# Tuning a minibinder against a DUF4352 domain-containing protein

The target is a DUF4352 domain-containing protein from Bacteroidota.

Target sequence: MMKNLFSLPILLLLSFSCTAPRLVTKIIPEAPKGNFANGREYIPLESNQIGVELGYDGMQGAFLVFDFVVHNTTADTLSIHPGNFYYVLLDSANAEFSDSGSWLTVHPDTVLMHYDLVLDERKKVKGTNTLLGILQASANIIYYTSGFIATENPAFIVDAVFQTAGTADQYISQDKMINSEMELIGEEKELVNEEIFRTCELPPGKVASGYVYFPKHDQTAYYMFCFPLENQLFQFVYNQQKELVYY

Starting binder: MSLEEEFREMYELYFRQMRRKGEVEEFEKFAEEIRKAGEEGDEESLERALEKAAELFKNSAASDYFSYALKLFSRKELVRILIEAIDEVER

Folding the sequences together gives this model.
Amino acid sequence: MMKNLFSLPILLLLSFSCTAPRLVTKIIPEAPKGNFANGREYIPLESNQIGVELGYDGMQGAFLVFDFVVHNTTADTLSIHPGNFYYVLLDSANAEFSDSGSWLTVHPDTVLMHYDLVLDERKKVKGTNTLLGILQASANIIYYTSGFIATENPAFIVDAVFQTAGTADQYISQDKMINSEMELIGEEKELVNEEIFRTCELPPGKVASGYVYFPKHDQTAYYMFCFPLENQLFQFVYNQQKELVYY
Amino acid sequence: MSLEEEFREMYELYFRQMRRKGEVEEFEKFAEEIRKAGEEGDEESLERALEKAAELFKNSAASDYFSYALKLFSRKELVRILIEAIDEVER
């Protein structure tokens, strides 16, 4: 027990004073250089008067997030069903390697439910009258929020409070910090709900766009993201790399 | 996950929200300013950059979260956390 207590303060000191490199995941398109807009690279494909663009928008927890744009220059209305979008895994040598299945987009309700779970956990933390209750509830946060706001060490927040506590201002500031987190997460949920790509009918000459969420797969070198639109299949290959970054 | 990582991820969320809201020019201007302060590294430059961060967050959900971060991290650490979040958003 005493060694564990000393380990926590030592870890905190290393975190504050260390310039250790970070291991980051990069998702890089395997395509000719695309078009940049709003700081994102959009990869265009076109076939039979349907134009599409795919832009990687980053990871959010366990999800890869893409902005998908469809330009309908056909004479017909397109019926778009994002629930049919999927990816398959590729290795560096063989597209058949991962015939173990395909991974569908994450349903919009599932995406929104993850934010609701995080919000519910923050409400429980605020609802407790003791810091010990916070420690017990926080130990379960990783289980419920896997991927979005993952924390391996919920006691770390409590340790930060003890290190800075000693006045009413410190306790009020922590409560305001938790409220701030809940408000940010709530705003993200609202934005996601507004921007997520939903099933639609796209008239001739019109554009549809929205965000598409896929489950992350840590064990792959390549994803092939597949977007069936009518009788066509648009395919985008992305490389997944791990990189050490120094600051 | 470390405390730095948790704060970095919340700032990533905020910066992604700025882009989604069409505030890309404001984000890029701030990113340039905070990076310059990180490169200079002197306390005065760091303090000025964090004052600009406070102004950026002022009327947003991130305001109280940032105010709490100012109590937990040195100026140098907090500027680095913000730069890491910006880099992740731009990655």
């Amino acid at each position: 027990m005493m060694k564990n207590l000393f380990s926590l303060p030592i870890l905190l000191l290393l975190s504050f004073s260390c310039t250790a490199p970070r291991l980051v995941t990069k998702i890089i398109p395997e395509a000719p250089k695309g078009n940049f807009a709003n700081g994102r690279e959009y990869i265009p494909l076109e076939s039979n008067q349907i134009g599409v663009e795919l832009g990687y928008d980053g990871m959010q927890g366990a999800f890869l997030v893409f902005d998908f744009v469809v330009h309908n220059t056909t004479a017909d209305t397109l019926s778009i069903h994002p629930g049919n979008f999927y990816y398959v895994l590729l290795d560096s040598a063989n597209a058949e390697f991962s015939d173990s299945g395909s991974w569908l987009t994450v349903h919009p309700d599932t995406v929104l439910m993850h934010y609701d779970l995080v919000l519910d956990e923050r409400k429980k933390v605020k609802g407790t009258n003791t810091l010990l209750g916070i420690l017990q509830a926080s130990a379960n946060i990783i289980y419920y929020t896997s991927g979005f706001i993952a924390t391996e060490n919920p006691a770390f927040i409590v340790d930060a409070v003890f290190q800075t506590a000693g006045t009413a201002d410190q306790y009020i500031s922590q409560d305001k910090m938790i409220n701030s987190e809940m408000e940010l997460i709530g705003e993200e949920k609202e934005l996601v709900n507004e921007e997520i790509f939903r099933t639609c009918e796209l008239p001739p000459g019109k554009v549809a766009s929205g965000y598409v969420y896929f489950p992350k797969h840590d064990q792959t070198a390549y994803y092939m993201f597949c977007f069936p639109l009518e009788n066509q299949l648009f395919q985008f290959v992305y490389n997944q790399q791990k990189e050490l970054v120094y600051y | 996950m470390s405390l730095e990582e948790e704060f970095r991820e919340m700032y990533e969320l905020y910066f992604r929200q700025m882009r989604r809201k069409g505030e890309v020019e404001e984000f890029e201007k701030f990113a340039e300013e905070i990076r310059k302060a990180g490169e200079e590294g002197d306390e005065e430059s760091l303090e000025r950059a964090l004052e600009k961060a406070a102004e950026l967050f002022k009327n947003s959900a991130a305001s109280d979260y940032f105010s709490y971060a100012l109590k937990l991290f040195s100026r140098k650490e907090l500027v680095r956390i913000l730069i890491e979040a910006i880099d992740e958003v731009e990655r």

Every structure and binding outcome here is computed, and none comes from an experiment.

## Helices 1 and 4 of the binder

What happens with Ala61Glu, on helix 4?

Result: The prediction is essentially unchanged, and the starting binder remains the working design. Either residue can make the backbone hydrogen bond to target Ser180. Glutamate loses contact with target Leu184 and sits near the like charge of target Glu183, but gains elsewhere may compensate.

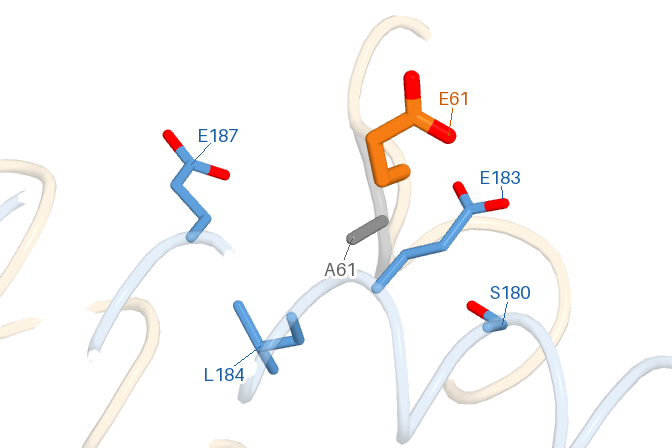
Ala61Glu, with the old side chain gray, the new one orange, and target Ser180, Glu183 and Leu184 blue. The close-ups each come from a single predicted structure, whose polar contacts are dashed; the text counts only contacts that most of the models share.

How does Arg20Phe, on helix 1, fare?

Result: The calculation strongly disfavors it, so it is dropped. Arginine forms a salt bridge with target Glu188 and lies against target Tyr211. Phenylalanine cannot pair with an acid, a plausible cause, though the variant cannot be placed reliably on the target.

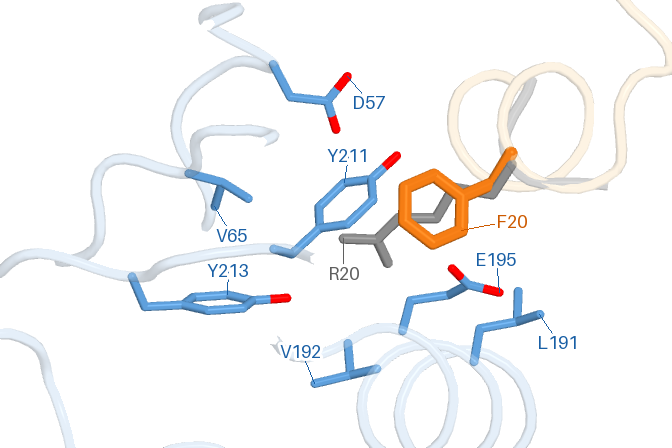
Arg20Phe, laid onto the earlier pose, near target Asp57, Tyr211 and Tyr213.

What about Tyr14Glu, on the same helix?

Result: The predicted effect is strongly negative, and tyrosine stays. It only grazes target Leu184, yet the variant has no trustworthy pose. The contacts do not explain this; perhaps the ring supports the binder's own fold.

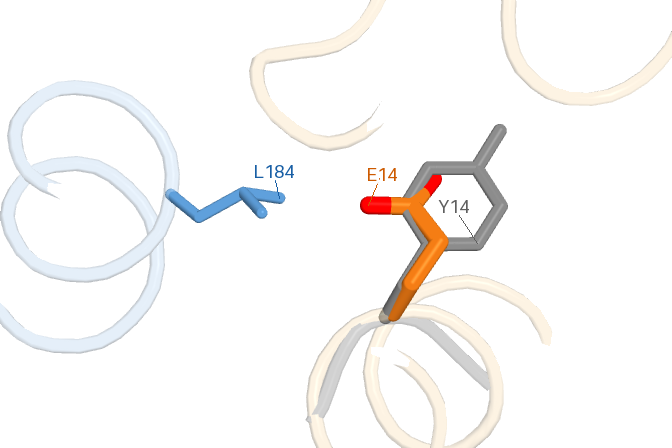
Tyr14Glu, overlaid on the earlier pose, beside target Leu184.

What comes of combining Arg8Ile and Met10Tyr on helix 1 with Tyr68Phe on helix 4?

Result: This step is favored by the calculation and becomes the working design. Isoleucine removes a positive charge from beside target Arg22. Binder Tyr10 keeps methionine's contacts with target Glu181 and Leu184 and adds a hydrogen bond to target Ser180. Binder Phe68 stays against target Ser173 and Met177, trading target Gln174 for Val161. Any of these changes could contribute.

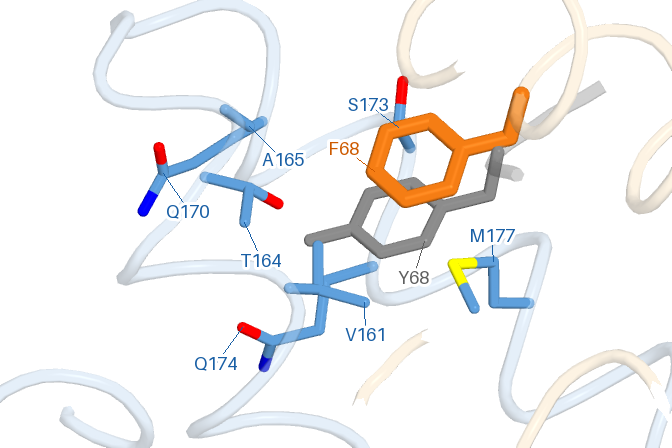
Tyr68Phe among target Val161, Ser173, Gln174 and Met177.

Does Glu12Thr, on helix 1, change anything?

Result: Its predicted effect is positive, and it is carried forward. Glutamate only brushes target Met59, and threonine has no lasting partner, so the benefit may be indirect. Nearby, binder Arg16 moves its hydrogen bond from the backbone of target Asp57 to that of Met59.

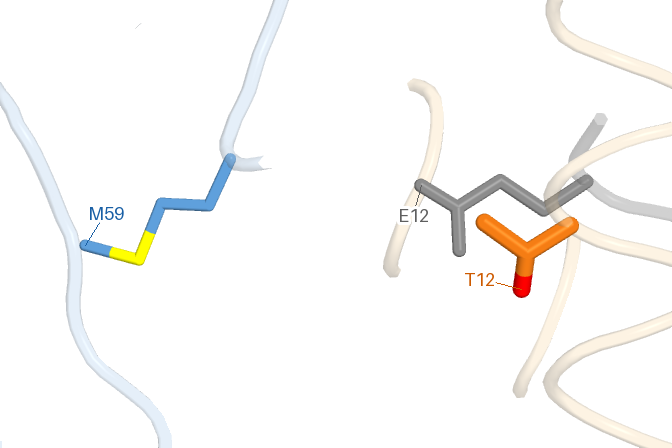
Glu12Thr near target Met59.

What follows from Ser60Lys in a loop, with Ala61Pro and Asp64Thr on helix 4?

Result: The set is strongly disfavored by the calculation and discarded. Binder position 60 still has no steady partner, proline keeps alanine's contacts with target Ser180 and Glu183, and threonine still meets target Lys176. These contacts explain little, but the binder shifts, possibly because proline and the branched threonine alter the helix.

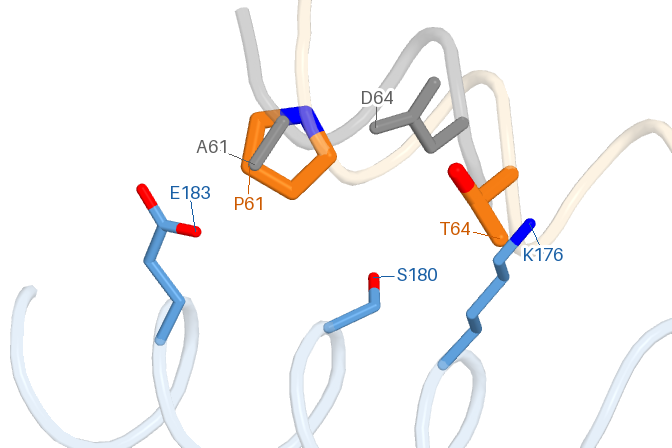
Ala61Pro and Asp64Thr with target Lys176, Ser180 and Glu183.

## Helix 1 and the binder's C-terminal end

How do Gln17Ile on helix 1, Gly38Tyr on helix 2 and the terminal Arg91Gln fare together?

Result: The calculation favors them, and all three join the working design. Isoleucine gives up glutamine's hydrogen bonds but rests against target Leu184, Glu187 and Glu188. Where glycine had no partner, tyrosine lies against target Tyr247 and hydrogen-bonds to its backbone. Binder Arg91 touched target Val24 and Lys26; glutamine meets target Val24, Thr25 and Met59, with hydrogen bonds to the backbone of target Thr25 and, through its own backbone, to target Tyr56. Anchoring at these edges may help, though no mutation can be credited alone.

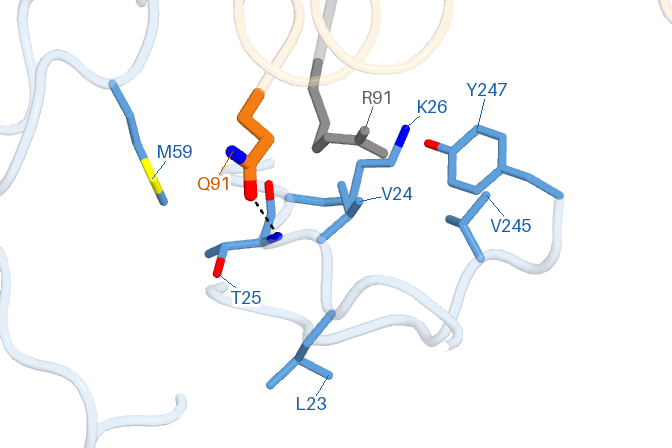
Arg91Gln beside target Val24, Thr25, Lys26 and Met59.

What do Ile8Leu, Arg19Glu and Asp64Asn do?

Result: Their predicted effect is strongly negative, and none is kept. Binder Arg19 donates hydrogen bonds to the backbone of target Gly39 and Asp57. Glutamate cannot, and it hardly reaches target Arg40 despite the opposite charge. Asparagine also lets go of target Lys176, and leucine loses a faint contact with target Arg22, so the cause may be shared.

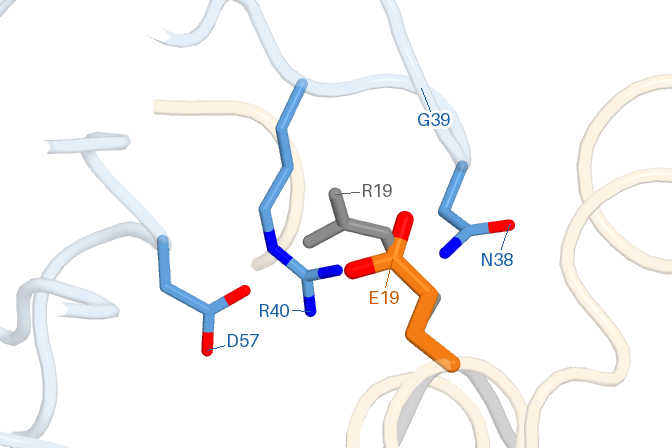
Arg19Glu near target Gly39, Arg40 and Asp57.

What if Phe7Leu and Tyr10Asp accompany Asp87Pro on helix 5?

Result: Heavily disfavored by the calculation, this step is dropped. Leucine loses the ring's contact with target Met177. Aspartate gives up tyrosine's packing and its hydrogen bond to target Ser180, and brings a like charge to target Glu181. Proline loses the hydrogen bond to target Tyr247 and may distort its helix. The whole binder also moves.

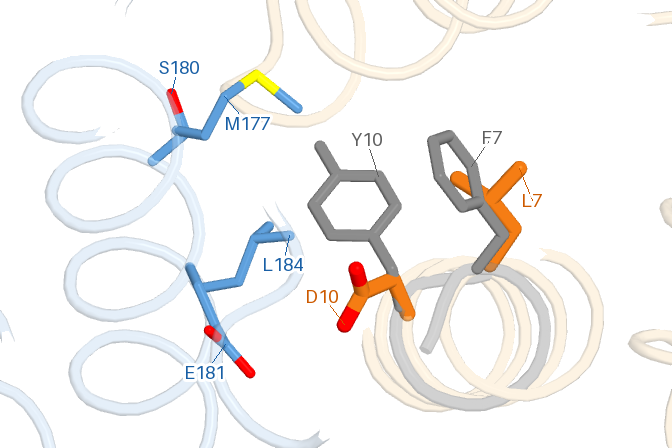
Tyr10Asp and Phe7Leu facing target Met177, Ser180, Glu181 and Leu184.

How does Arg16Lys, on helix 1, compare?

Result: The predicted effect is large and negative, so arginine stays. It lies against target Gln60 and forms a salt bridge with target Glu188. Lysine instead hydrogen-bonds to target Gln60 and the Met59 backbone, while binder Arg19, Arg20 and Gln91 lose hydrogen bonds. Arginine's reach and broad charged head seem to support a network that charge alone cannot.

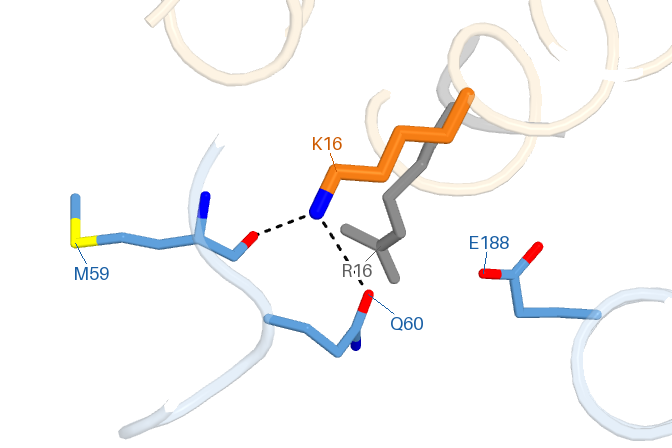
Arg16Lys with target Met59, Gln60 and Glu188.

What happens with Arg20Ala, Lys71Ser and Asp87Tyr, spread over helices 1, 4 and 5?

Result: The calculation strongly disfavors the trio, and it is set aside. In the working design, binder Arg20 pairs with target Asp57 and Glu188, hydrogen-bonds to target Gln60 and Tyr213, and rests on target Tyr211. Binder Lys71 pairs with target Asp169, and binder Asp87 bonds to target Tyr247. Lost salt bridges are a likely cause, but the variant's placement is too uncertain to inspect.

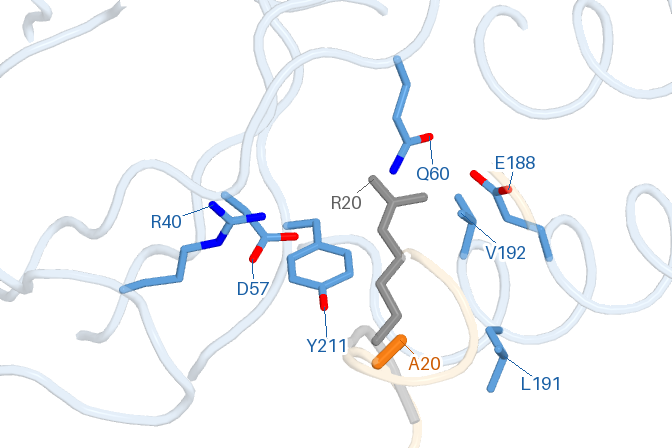
Arg20Ala among target Asp57, Gln60, Glu188 and Tyr211.

And Leu3Gln on helix 1, with Ile83Leu and Asp87Arg on helix 5?

Result: The predicted effect is negative, and the working design stands. Binder position 3 has no steady target contact either way. Leucine loses isoleucine's contact with target Tyr247, while arginine touches that tyrosine without aspartate's hydrogen bond. The salt bridge from binder Glu88 to target Arg22 also goes, suggesting a looser helix 5.

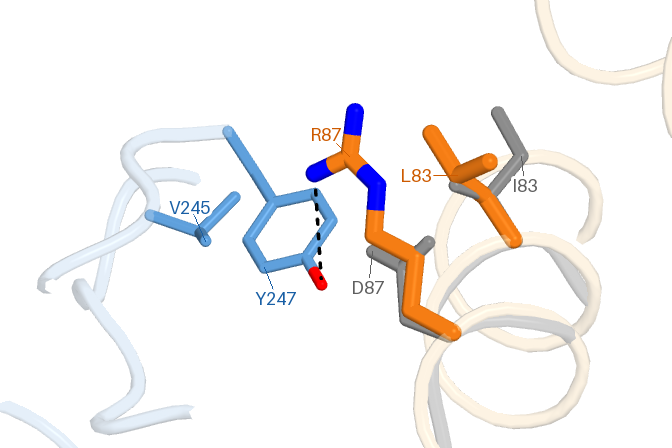
Asp87Arg and Ile83Leu beside target Val245 and Tyr247.

What does Ile17Trp do?

Result: It is strongly disfavored by the calculation, and isoleucine remains. Tryptophan meets the same target residues, Leu184, Glu187 and Glu188. However, binder Leu13 loses target Glu188, and binder Lys21 loses target Glu187 and Leu191. The bulky ring probably crowds its neighbors on the helix.

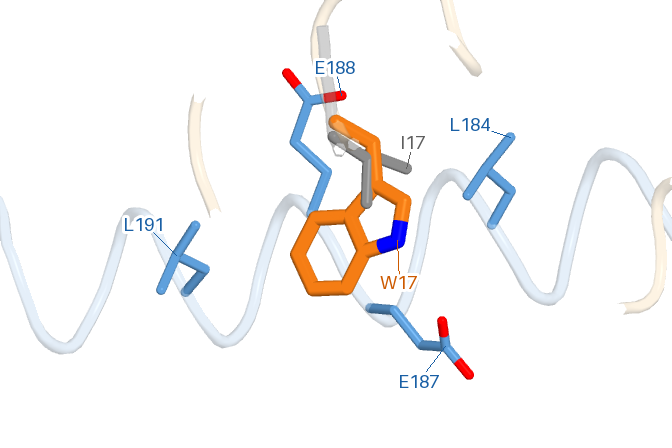
Ile17Trp with target Leu184, Glu187, Glu188 and Leu191.

How do Arg80Ala and Asp87Glu on helix 5 fare with Gln91Leu?

Result: The calculation disfavors them, and they are not kept. Alanine loses arginine's contacts with target Thr19 and Tyr247, although glutamate preserves the hydrogen bond to the latter. Leucine touches target Val24 and Lys26 but lacks glutamine's bonds to target Thr25 and Tyr56. Either loss could matter.

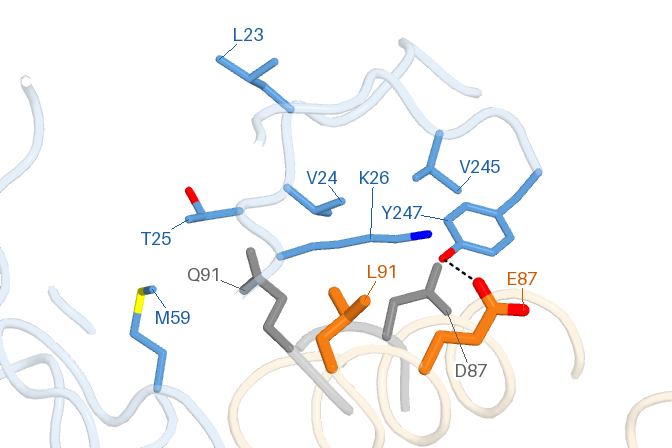
Gln91Leu and Asp87Glu near target Val24, Thr25, Lys26 and Tyr247.

## Around binder positions 19 and 20

What comes of Arg20Ile, Lys21Asn and Ile83Met?

Result: A strongly negative predicted effect rules this step out. It removes the charges that pair with target Asp57, Glu188 and Glu187, and changes a side chain resting on target Tyr247. No dependable pose emerges, so blaming the missing charges is an inference.

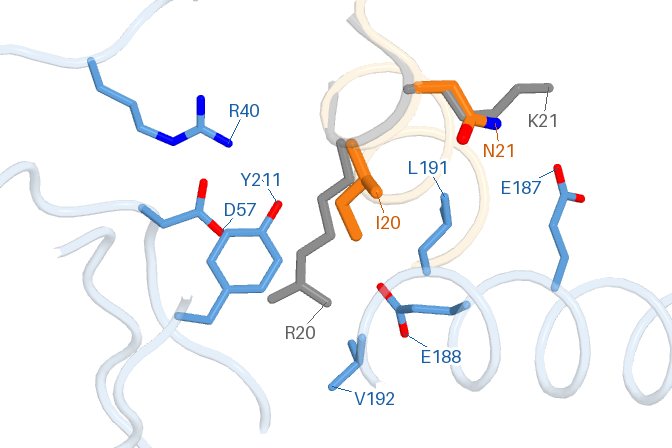
Arg20Ile and Lys21Asn, superimposed on the earlier pose, near target Asp57, Glu187 and Glu188.

What about Arg16His, Arg19Gln and Arg20Ile together?

Result: They are strongly disfavored by the calculation and left behind. Histidine hydrogen-bonds to target Gln60 and Glu188 but makes no salt bridge. Glutamine loses the bonds to the backbone of target Gly39 and Asp57. Isoleucine rests on target Leu191 and Tyr211 without arginine's polar links. Neutral contacts apparently cannot replace this charged cluster.

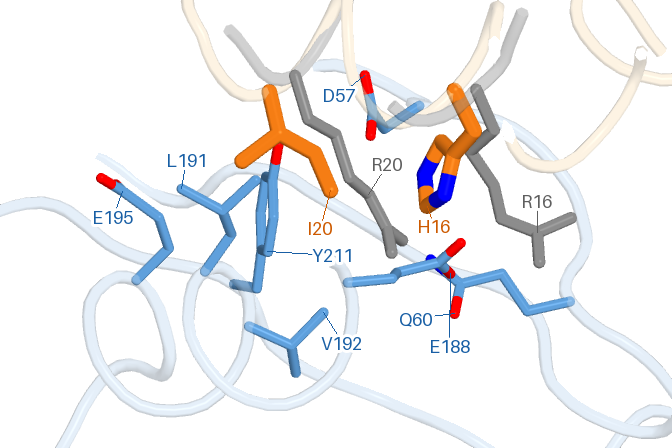
Arg20Ile and Arg16His among target Asp57, Gln60, Glu188 and Tyr211.

What is the effect of Tyr10Lys, Arg19Lys and Phe68Tyr?

Result: The predicted effect is about neutral, and the working design is retained. Binder Lys10 trades the hydrogen bond to target Ser180 for a salt bridge with target Glu181. Binder Lys19 loses arginine's bonds to the target backbone, while binder Tyr68 adds a hydrogen bond to target Gln174. Gains and losses may cancel.

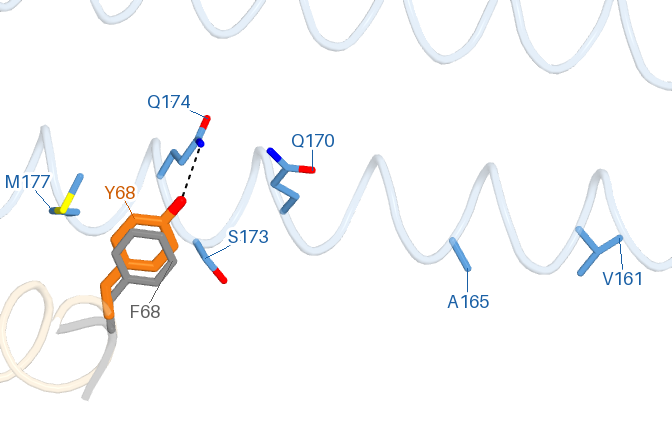
Phe68Tyr beside target Ser173, Gln174 and Met177.

## The whole interface

The best design carries Arg8Ile, Met10Tyr, Glu12Thr, Gln17Ile, Gly38Tyr, Tyr68Phe and Arg91Gln. The calculation strongly favors it over the start and models its interface with confidence.

Final sequence: MSLEEEFIEYYTLYFRIMRRKGEVEEFEKFAEEIRKAYEEGDEESLERALEKAAELFKNSAASDYFSFALKLFSRKELVRILIEAIDEVEQ

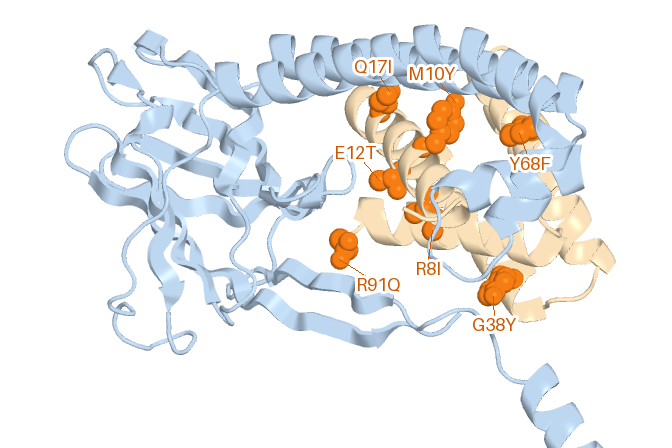
The final complex, with the target pale blue, the binder pale orange and the mutated side chains as orange spheres.

The predictions favor a positively charged patch on helix 1 facing target Asp57, Glu187 and Glu188. Binder positions 16 and 20 call for arginine: even lysine is disfavored at 16, as is every variant lacking arginine at 20. Binder Arg19 and Lys21 extend the network, though neither is tested alone.

Along the target's helical surface, the favored binder has isoleucine at 17 and aromatic rings at 7, 10, 14 and 68. Lysine at 10 and 19 and tyrosine at 68 are tolerated in combination. At the edge, binder Tyr38, Arg80, Ile83 and Asp87 surround target Tyr247, and binder Gln91 hydrogen-bonds to the target's strands, although this evidence comes from grouped mutations.

The predictions argue against tryptophan at binder position 17 and glutamate at 14. Less directly, they discourage acids at 10 and 19, and proline at the helical positions 61 and 87.